A binder for this site on the bacterial UPF0225 protein G0Q06_03240 faces a mixed surface. The site consists mostly of strands, where a few nonpolar side chains lie among lysines, arginines and acids. Covering the nonpolar patches means pulling water away from nearby charges, which then need suitable partners.

Target sequence: MTDGIKLCACASGLAYADCCRSYHLGVSKAPTALALMRSRYCAYVIGEIDYLVQTTLPAARKADLRDSYKSTYDSINWIGLEVVTTWLGGENDKIGKVEFRAFYIQDGQRSTHHEVSRFRRSKGLWFYVDGQVEDSRQ

Starting antibody Fv: VH: QVQLVQSGAEVKKPGASVKVSCKASGYTSTLSDVHWVRQAPGQGLEWMGWIFLYFGDTNYAQKVQGRVTMTADTSTSTAYMDLRSLRSDDTAVYYCARESEKEPYYVWGQGTTVTVSS VL: DIVMTQTPLSLSVTPGQPASISCKSSQSLGDDDDNIFLYWYLQKPGQPPQLLIYEASNRASGVPDRFSGSGSGTDFTLKISRVEAEDVGIYYCMQDLQEPLTFGQGTKVEIK

Here is the predicted structure of the unmutated complex.
């Protein structure tokens, strides 16, 4: 990050330095599923691949997880995030779900990634498990 | 309390179709999967697939791919499993199982017996 | 597919005595004490599967404390400290880490 004031990609309205940076550096931990989802979106935007791996529930990690996140970062230009609905995922919950739309450009074309992500809390920390993506089944 | 209530027993001939319903009460959102699991007489449990209620997306087990359709009517809180081209080895009790809203486990329906006989 | 292997397939237990059922998965279902994708069910005749244990070791609401689950990784155990007449049925382990959801073959527990 540069010293210019740069708004966090997660659309919190805060500067990155005052928002997701502390989560990416490991200085603080996302207290809710929503906070985790926003910080992971930001990690996709700026290429914090280690953060994406570390915040995926250990049992749910596939062998190629790091390479998969890297490939997404290399091929997709994320241009916006809209949080639609949340369900549980609070500081004292065990499970949580977040519905979001992430807007991107790939090969010069605008598209929308629409997902309901599932989160679990393990030992006081929130982790991403998996997600249901609209138009991923038929 | 959350509850899943399934439709009643069915007797069918080979080649027919059956549609089993699974009505939920006590749920406050549609952000959940409904799974279908069957059990032939004297046998273990066999997963058939799921439907994600919010998007309507489905994923079917290989063994029934092409013969099953899972749907839902969110206005009546009811999921459906339609199995076509029935064979005698489709005789089973069919269960729906839906993600709990608050805990990492499933709520099960009471089961629907489907008998396929010529 | 994740293969779930139960042993033994049948148990005959004197009332009041302990019983133990093993479930082995073909790949890890989780290595922590929580967020392990393993379940134990009891199925009594004519009834749906009844949840006993989730996340390998958590008793579901209303399940007596004579039931306990343990294990992580690929090796899991259900124990009944004192078998009672109402515990008769077929016990299944299940995983939901990956699709298809898979079950063990079942362990039939009888009193005798």

All structures and binding outcomes described here are computed, and none is measured. Numbering runs sequentially along each chain. Binder residues carry the prefix VH or VL, and residues without one belong to the target.

## Round 1: VL L97H

VL L97, in CDR-L3, rests against target A59. After VL L97H, the binder is predicted to bind about as before, so the starting design remains the current lead. The histidine hydrogen-bonds to the A59 backbone, while CDR-L1 loses hydrogen bonds to S122 and R121. Gain and loss may cancel.

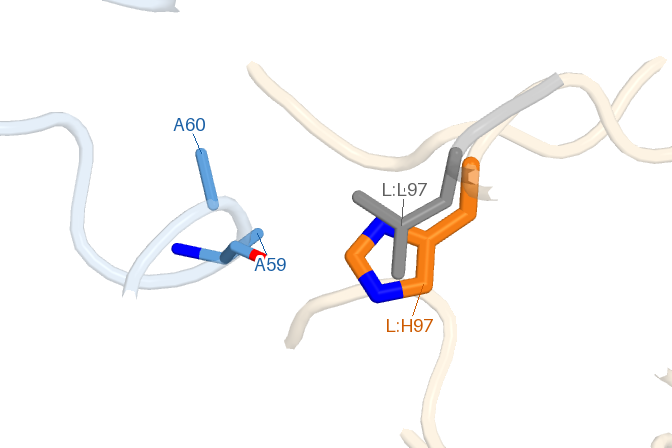
VL L97H near target A59 and A60, with the old side chain gray, the new one orange and target residues blue. In every panel, a dashed line is a polar contact in that particular model; the text follows the consensus of the predictions, so the two can differ.

## Round 2: VL Q98H

Next along the loop, VL Q98 has no stable target contact. In the model, VL Q98H renders the binder more potent at binding, and it is kept. The histidine only grazes A59, which hardly explains the gain.

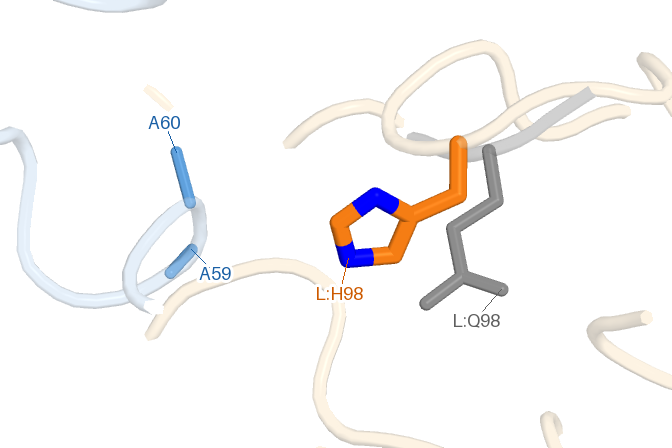
VL Q98H near target A59 and A60.

## Round 3: VH F55R and VH E99Y

VH F55, in CDR-H2, lies across H114, V116, Q132, V133 and E134, while VH E99, in CDR-H3, forms salt bridges with K97 and R118. The pair appears highly detrimental to predicted binding and is dropped. The model cannot place this variant reliably. Losing either the packing or the charge pairing could be responsible.

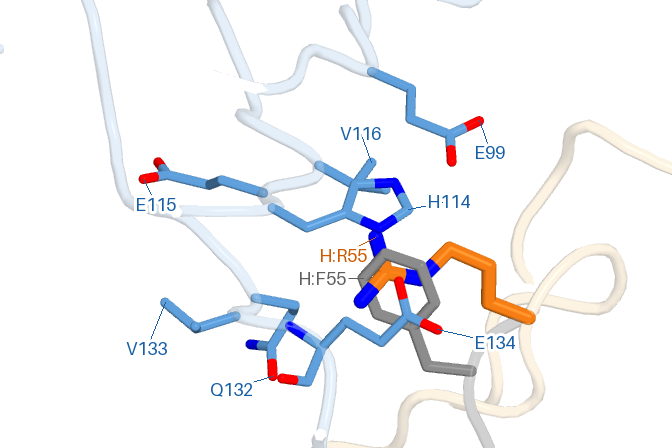
VH F55R with target H114, V116, Q132 and their neighbors.

## Round 4: VL E99R

VL E99, in CDR-L3, makes no lasting contact. Our model estimates that VL E99R boosts binding, and it joins the current lead. The arginine forms a salt bridge with D130, so the gain plausibly comes from offering an acid its opposite charge. Other contacts shift too: backbone hydrogen bonds now link VH E101 to W87 and VL D96 to R118, while VH E99 loses its bridge to R118.

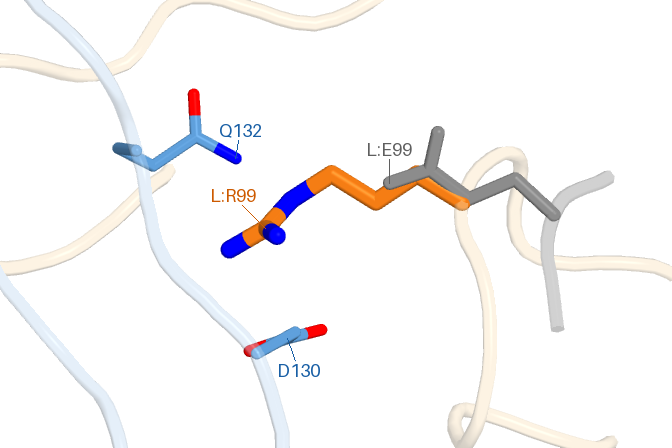
VL E99R with target D130 and Q132.

## Round 5: VH F55Y

VH F55 now covers H114 through V116 and Q132 through E134. The VH F55Y variant's predicted affinity is lower than the current lead's, so phenylalanine stays. Tyrosine hydrogen-bonds to H114 but no longer packs against E115, Q132 or V133, and the VL R99 bridge to D130 disappears. Accommodating the hydroxyl may shift the ring.

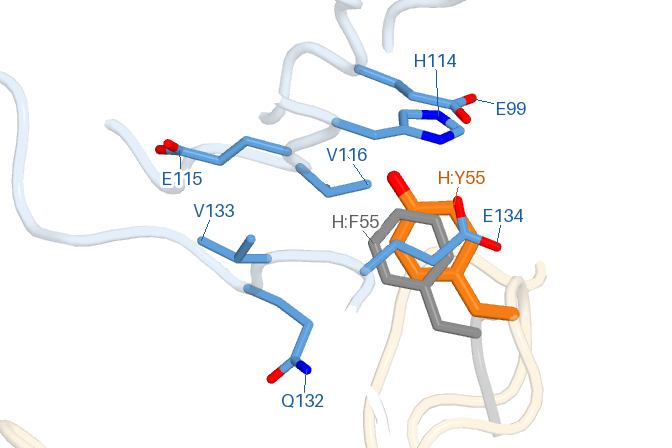
VH F55Y with target H114, V116, E134 and their neighbors.

## Round 6: VH E101R

VH E101, in CDR-H3, leans on W87 and hydrogen-bonds to it through the backbone. Our calculations indicate that VH E101R disfavors complex formation, and it is set aside. Packing survives, but the hydrogen bond does not. Perhaps the long, positive side chain displaces the loop on this lysine-rich surface.

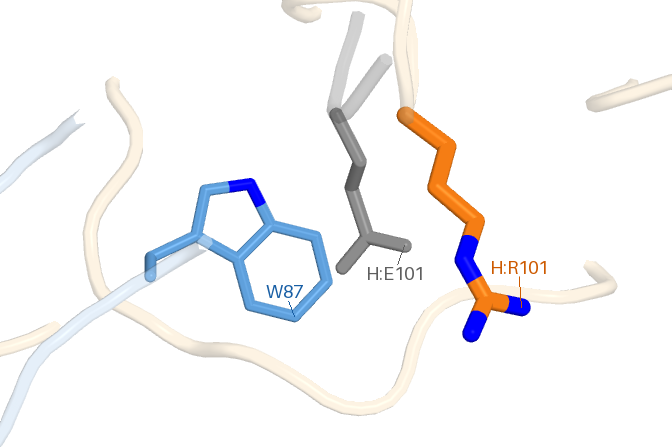
VH E101R beside target W87.

## Round 7: VH F52L

VH F52, in CDR-H2, sits against V116 and Q132. After VH F52L, the binder is expected to bind more loosely, and the current lead stands. Leucine reaches Q132 but not V116, and VH F55 loses its hold on Q132 through E134. The ring probably both covers the valine and braces its neighbor, a role that extra packing by VH L31 does not replace.

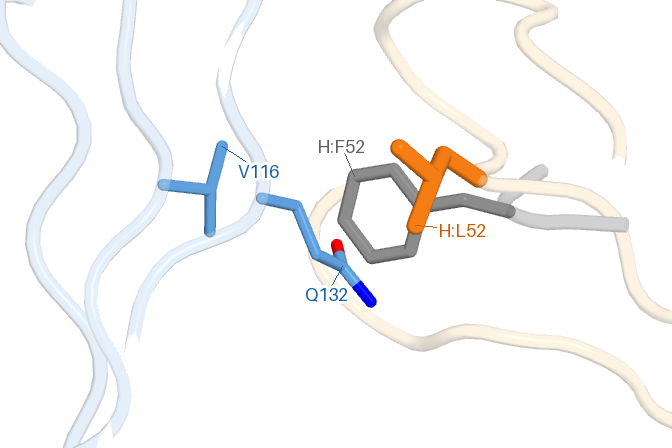
VH F52L with target V116 and Q132.

## Round 8: VH F52D

The same ring over V116 and Q132 now becomes aspartate. VH F52D renders the modelled binder far less potent at binding and is discarded. Again only the Q132 contact remains, although VL R99 gains a hydrogen bond to Q132. Beyond the lost packing, a carboxylate beside a valine probably pays heavily for shedding water.

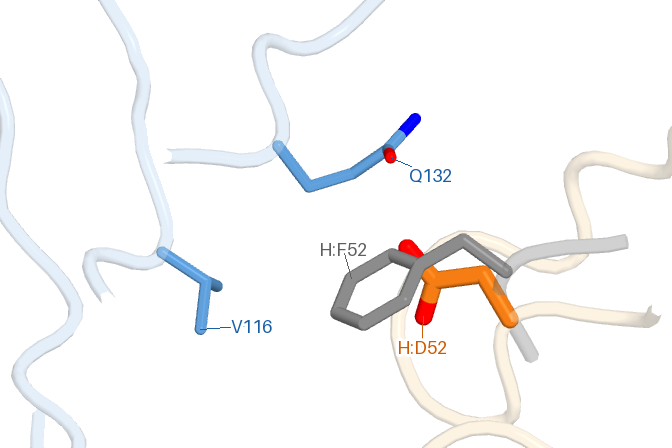
VH F52D with target V116 and Q132.

## Round 9: VH D57L

VH D57, in CDR-H2, touches D135 and hydrogen-bonds to its backbone despite their like charges. VH D57L appears inconsequential for predicted binding and is not kept. Leucine merely brushes Q132, V133 and D135, and VL D96 loses its bond to R118. Relief from repulsion may offset the lost hydrogen bonding.

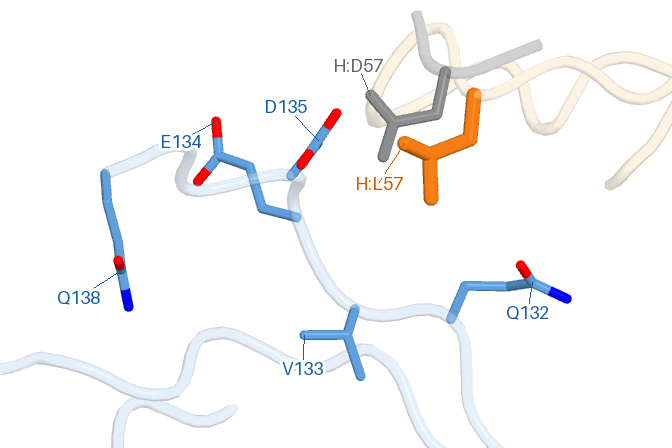
VH D57L near target Q132 through D135.

## Round 10: VH E101A

This mutation trims VH E101, which holds W87 through packing and a backbone hydrogen bond. Our model estimates that binding is essentially unchanged, so glutamate stays. Alanine preserves both interactions, suggesting that backbone placement matters more here than negative charge.

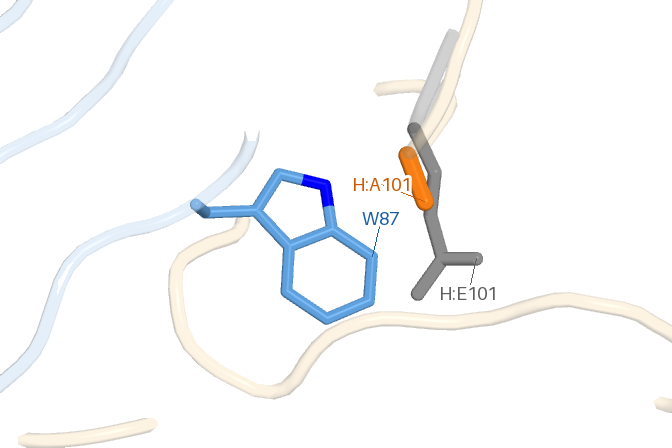
VH E101A beside target W87.

## Round 11: VL D32G and VL F37I

In CDR-L1, VL D32 hydrogen-bonds to S122, and VL F37 lies against L57 and R120. The variant's computed affinity is much lower than the current lead's, and both mutations are dropped. Glycine makes no stable contact, isoleucine retains only R120, and VL D34 loses its backbone bond to K94. Reduced packing and a floppier loop may outweigh new polar contacts elsewhere, but this round cannot separate the two mutations.

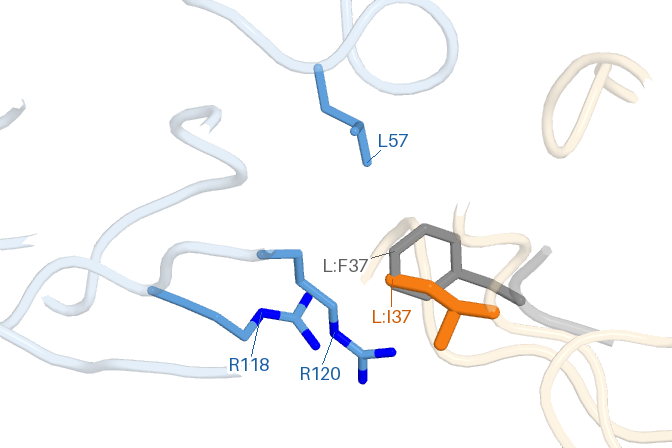
VL F37I with target L57, R118 and R120.

## Round 12: VH D33Y

VH D33, in CDR-H1, has no steady partner on the target. Our calculations indicate that VH D33Y favors complex formation, and it is carried forward. Tyrosine both packs against Q132 and hydrogen-bonds to it. Its longer reach, flat ring and polar tip likely suit the glutamine.

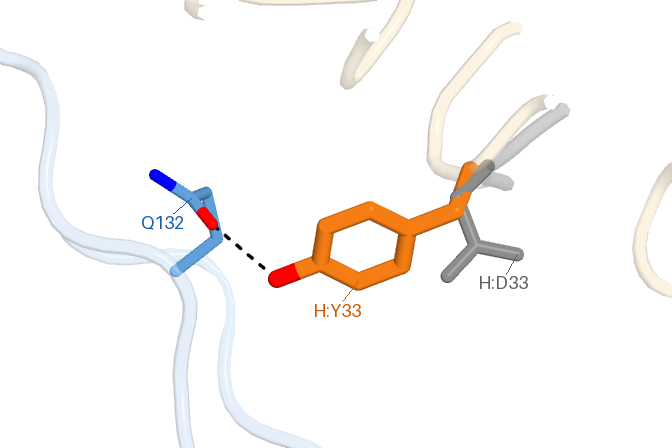
VH D33Y beside target Q132.

## Round 13: VL D32L

VL D32, hydrogen-bonded to S122, now changes alone. After VL D32L, the binder is predicted to bind much as before, and aspartate is retained. Leucine finds no stable contact, but VL D34 picks up S122 while releasing the K123 backbone. The aspartate thus seems dispensable, which points to VL F37I, glycine's flexibility or both in round 11.

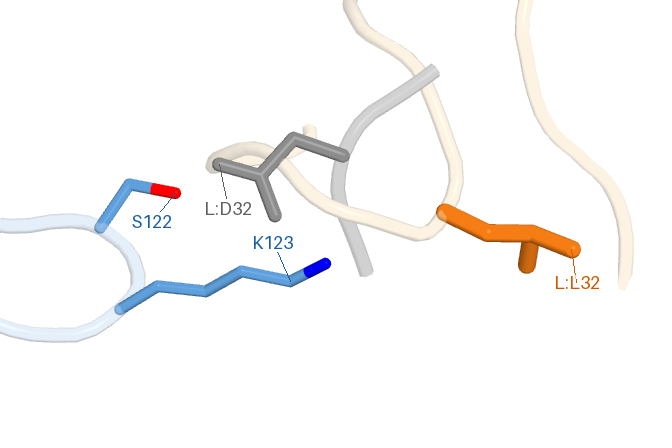
VL D32L near target S122 and K123.

## Round 14: VH D57H and VH K102V

VH D57 touches D135 and bonds to its backbone, while VH K102, in CDR-H3, skims L88 and I95. Together the mutations render the binder less potent in the model, and neither is kept. Histidine hydrogen-bonds to Q132 and the V133 and D135 backbones and packs against E134 and D135. Valine skims the same residues as lysine. These richer contacts do not explain the decline.

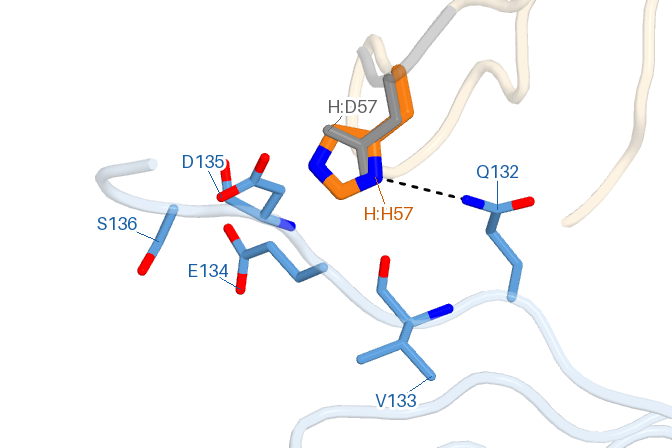
VH D57H along target Q132 through S136.

## Round 15: VH Y54K and VL D96E

VH Y54, in CDR-H2, packs against target E99 and hydrogen-bonds to it. VL D96, in CDR-L3, makes a backbone hydrogen bond to R118. The pair appears beneficial to predicted binding, and both enter the current lead. Lysine forms a salt bridge with target E99, while the longer glutamate keeps the backbone bond and bridges to R118 and R120. Better charge pairing is the likely reason, though neither mutation can be credited alone.

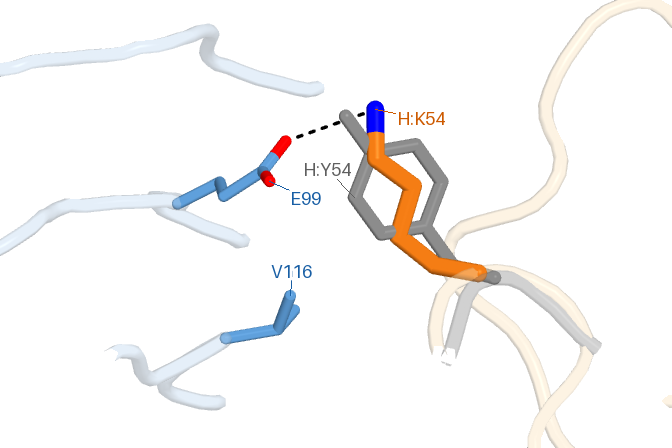
VH Y54K with target E99 and V116.

## Round 16: VH S32D and VH W50Y

VH S32, in CDR-H1, just reaches K97, and VH W50, in CDR-H2, rests on Q132. Our model estimates that the pair leaves binding about the same, so the current lead stands. Aspartate gains a salt bridge with K97, while the smaller tyrosine almost loses Q132. The effects may balance.

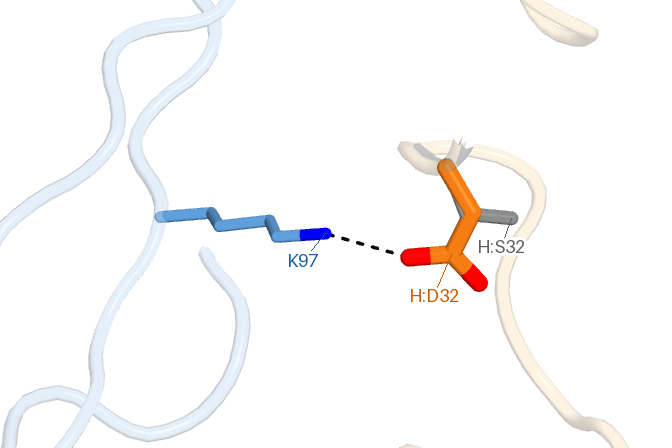
VH S32D beside target K97.

## The resulting design

The best design overall carries VH D33Y, VH Y54K, VL D96E, VL Q98H and VL E99R. It is predicted to bind far better than the starting Fv, with a confidently modelled interface.

Final sequence: VH: QVQLVQSGAEVKKPGASVKVSCKASGYTSTLSYVHWVRQAPGQGLEWMGWIFLKFGDTNYAQKVQGRVTMTADTSTSTAYMDLRSLRSDDTAVYYCARESEKEPYYVWGQGTTVTVSS VL: DIVMTQTPLSLSVTPGQPASISCKSSQSLGDDDDNIFLYWYLQKPGQPPQLLIYEASNRASGVPDRFSGSGSGTDFTLKISRVEAEDVGIYYCMQELHRPLTFGQGTKVEIK

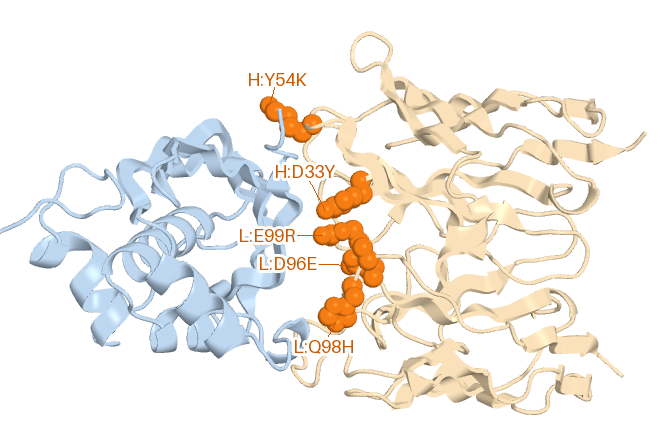
The final complex, with the target pale blue, the binder pale orange and side chains that differ from the start as orange spheres.

## What this target wants

The predictions favor an aromatic cluster over V116 and Q132: phenylalanines at VH 52 and VH 55, with tyrosine at VH 33 and VH W50 alongside. Further packing comes from VH L31 against W87 and V116, and from VL F37 against L57 and R120.

Around that packing, they favor complementary charges. Arginine at VL 99 meets D130, and acids at VH 99 and VL 55 meet K97 and K94, respectively. Lysine at VH 54 and glutamate at VL 96, favored as a pair, match target E99 and the R118/R120 patch. Histidine is preferred at VL 98 for unclear reasons, while leucine at VH 57 or VL 32 and alanine at VH 101 are tolerated.

The predictions argue against shrinking or charging VH F52, adding a hydroxyl to VH F55, or placing arginine at VH 101. They also disfavor VH F55R with VH E99Y, VL D32G with VL F37I, and VH D57H with VH K102V. On the whole, they favor adding well-matched polar partners while leaving the central phenylalanines undisturbed.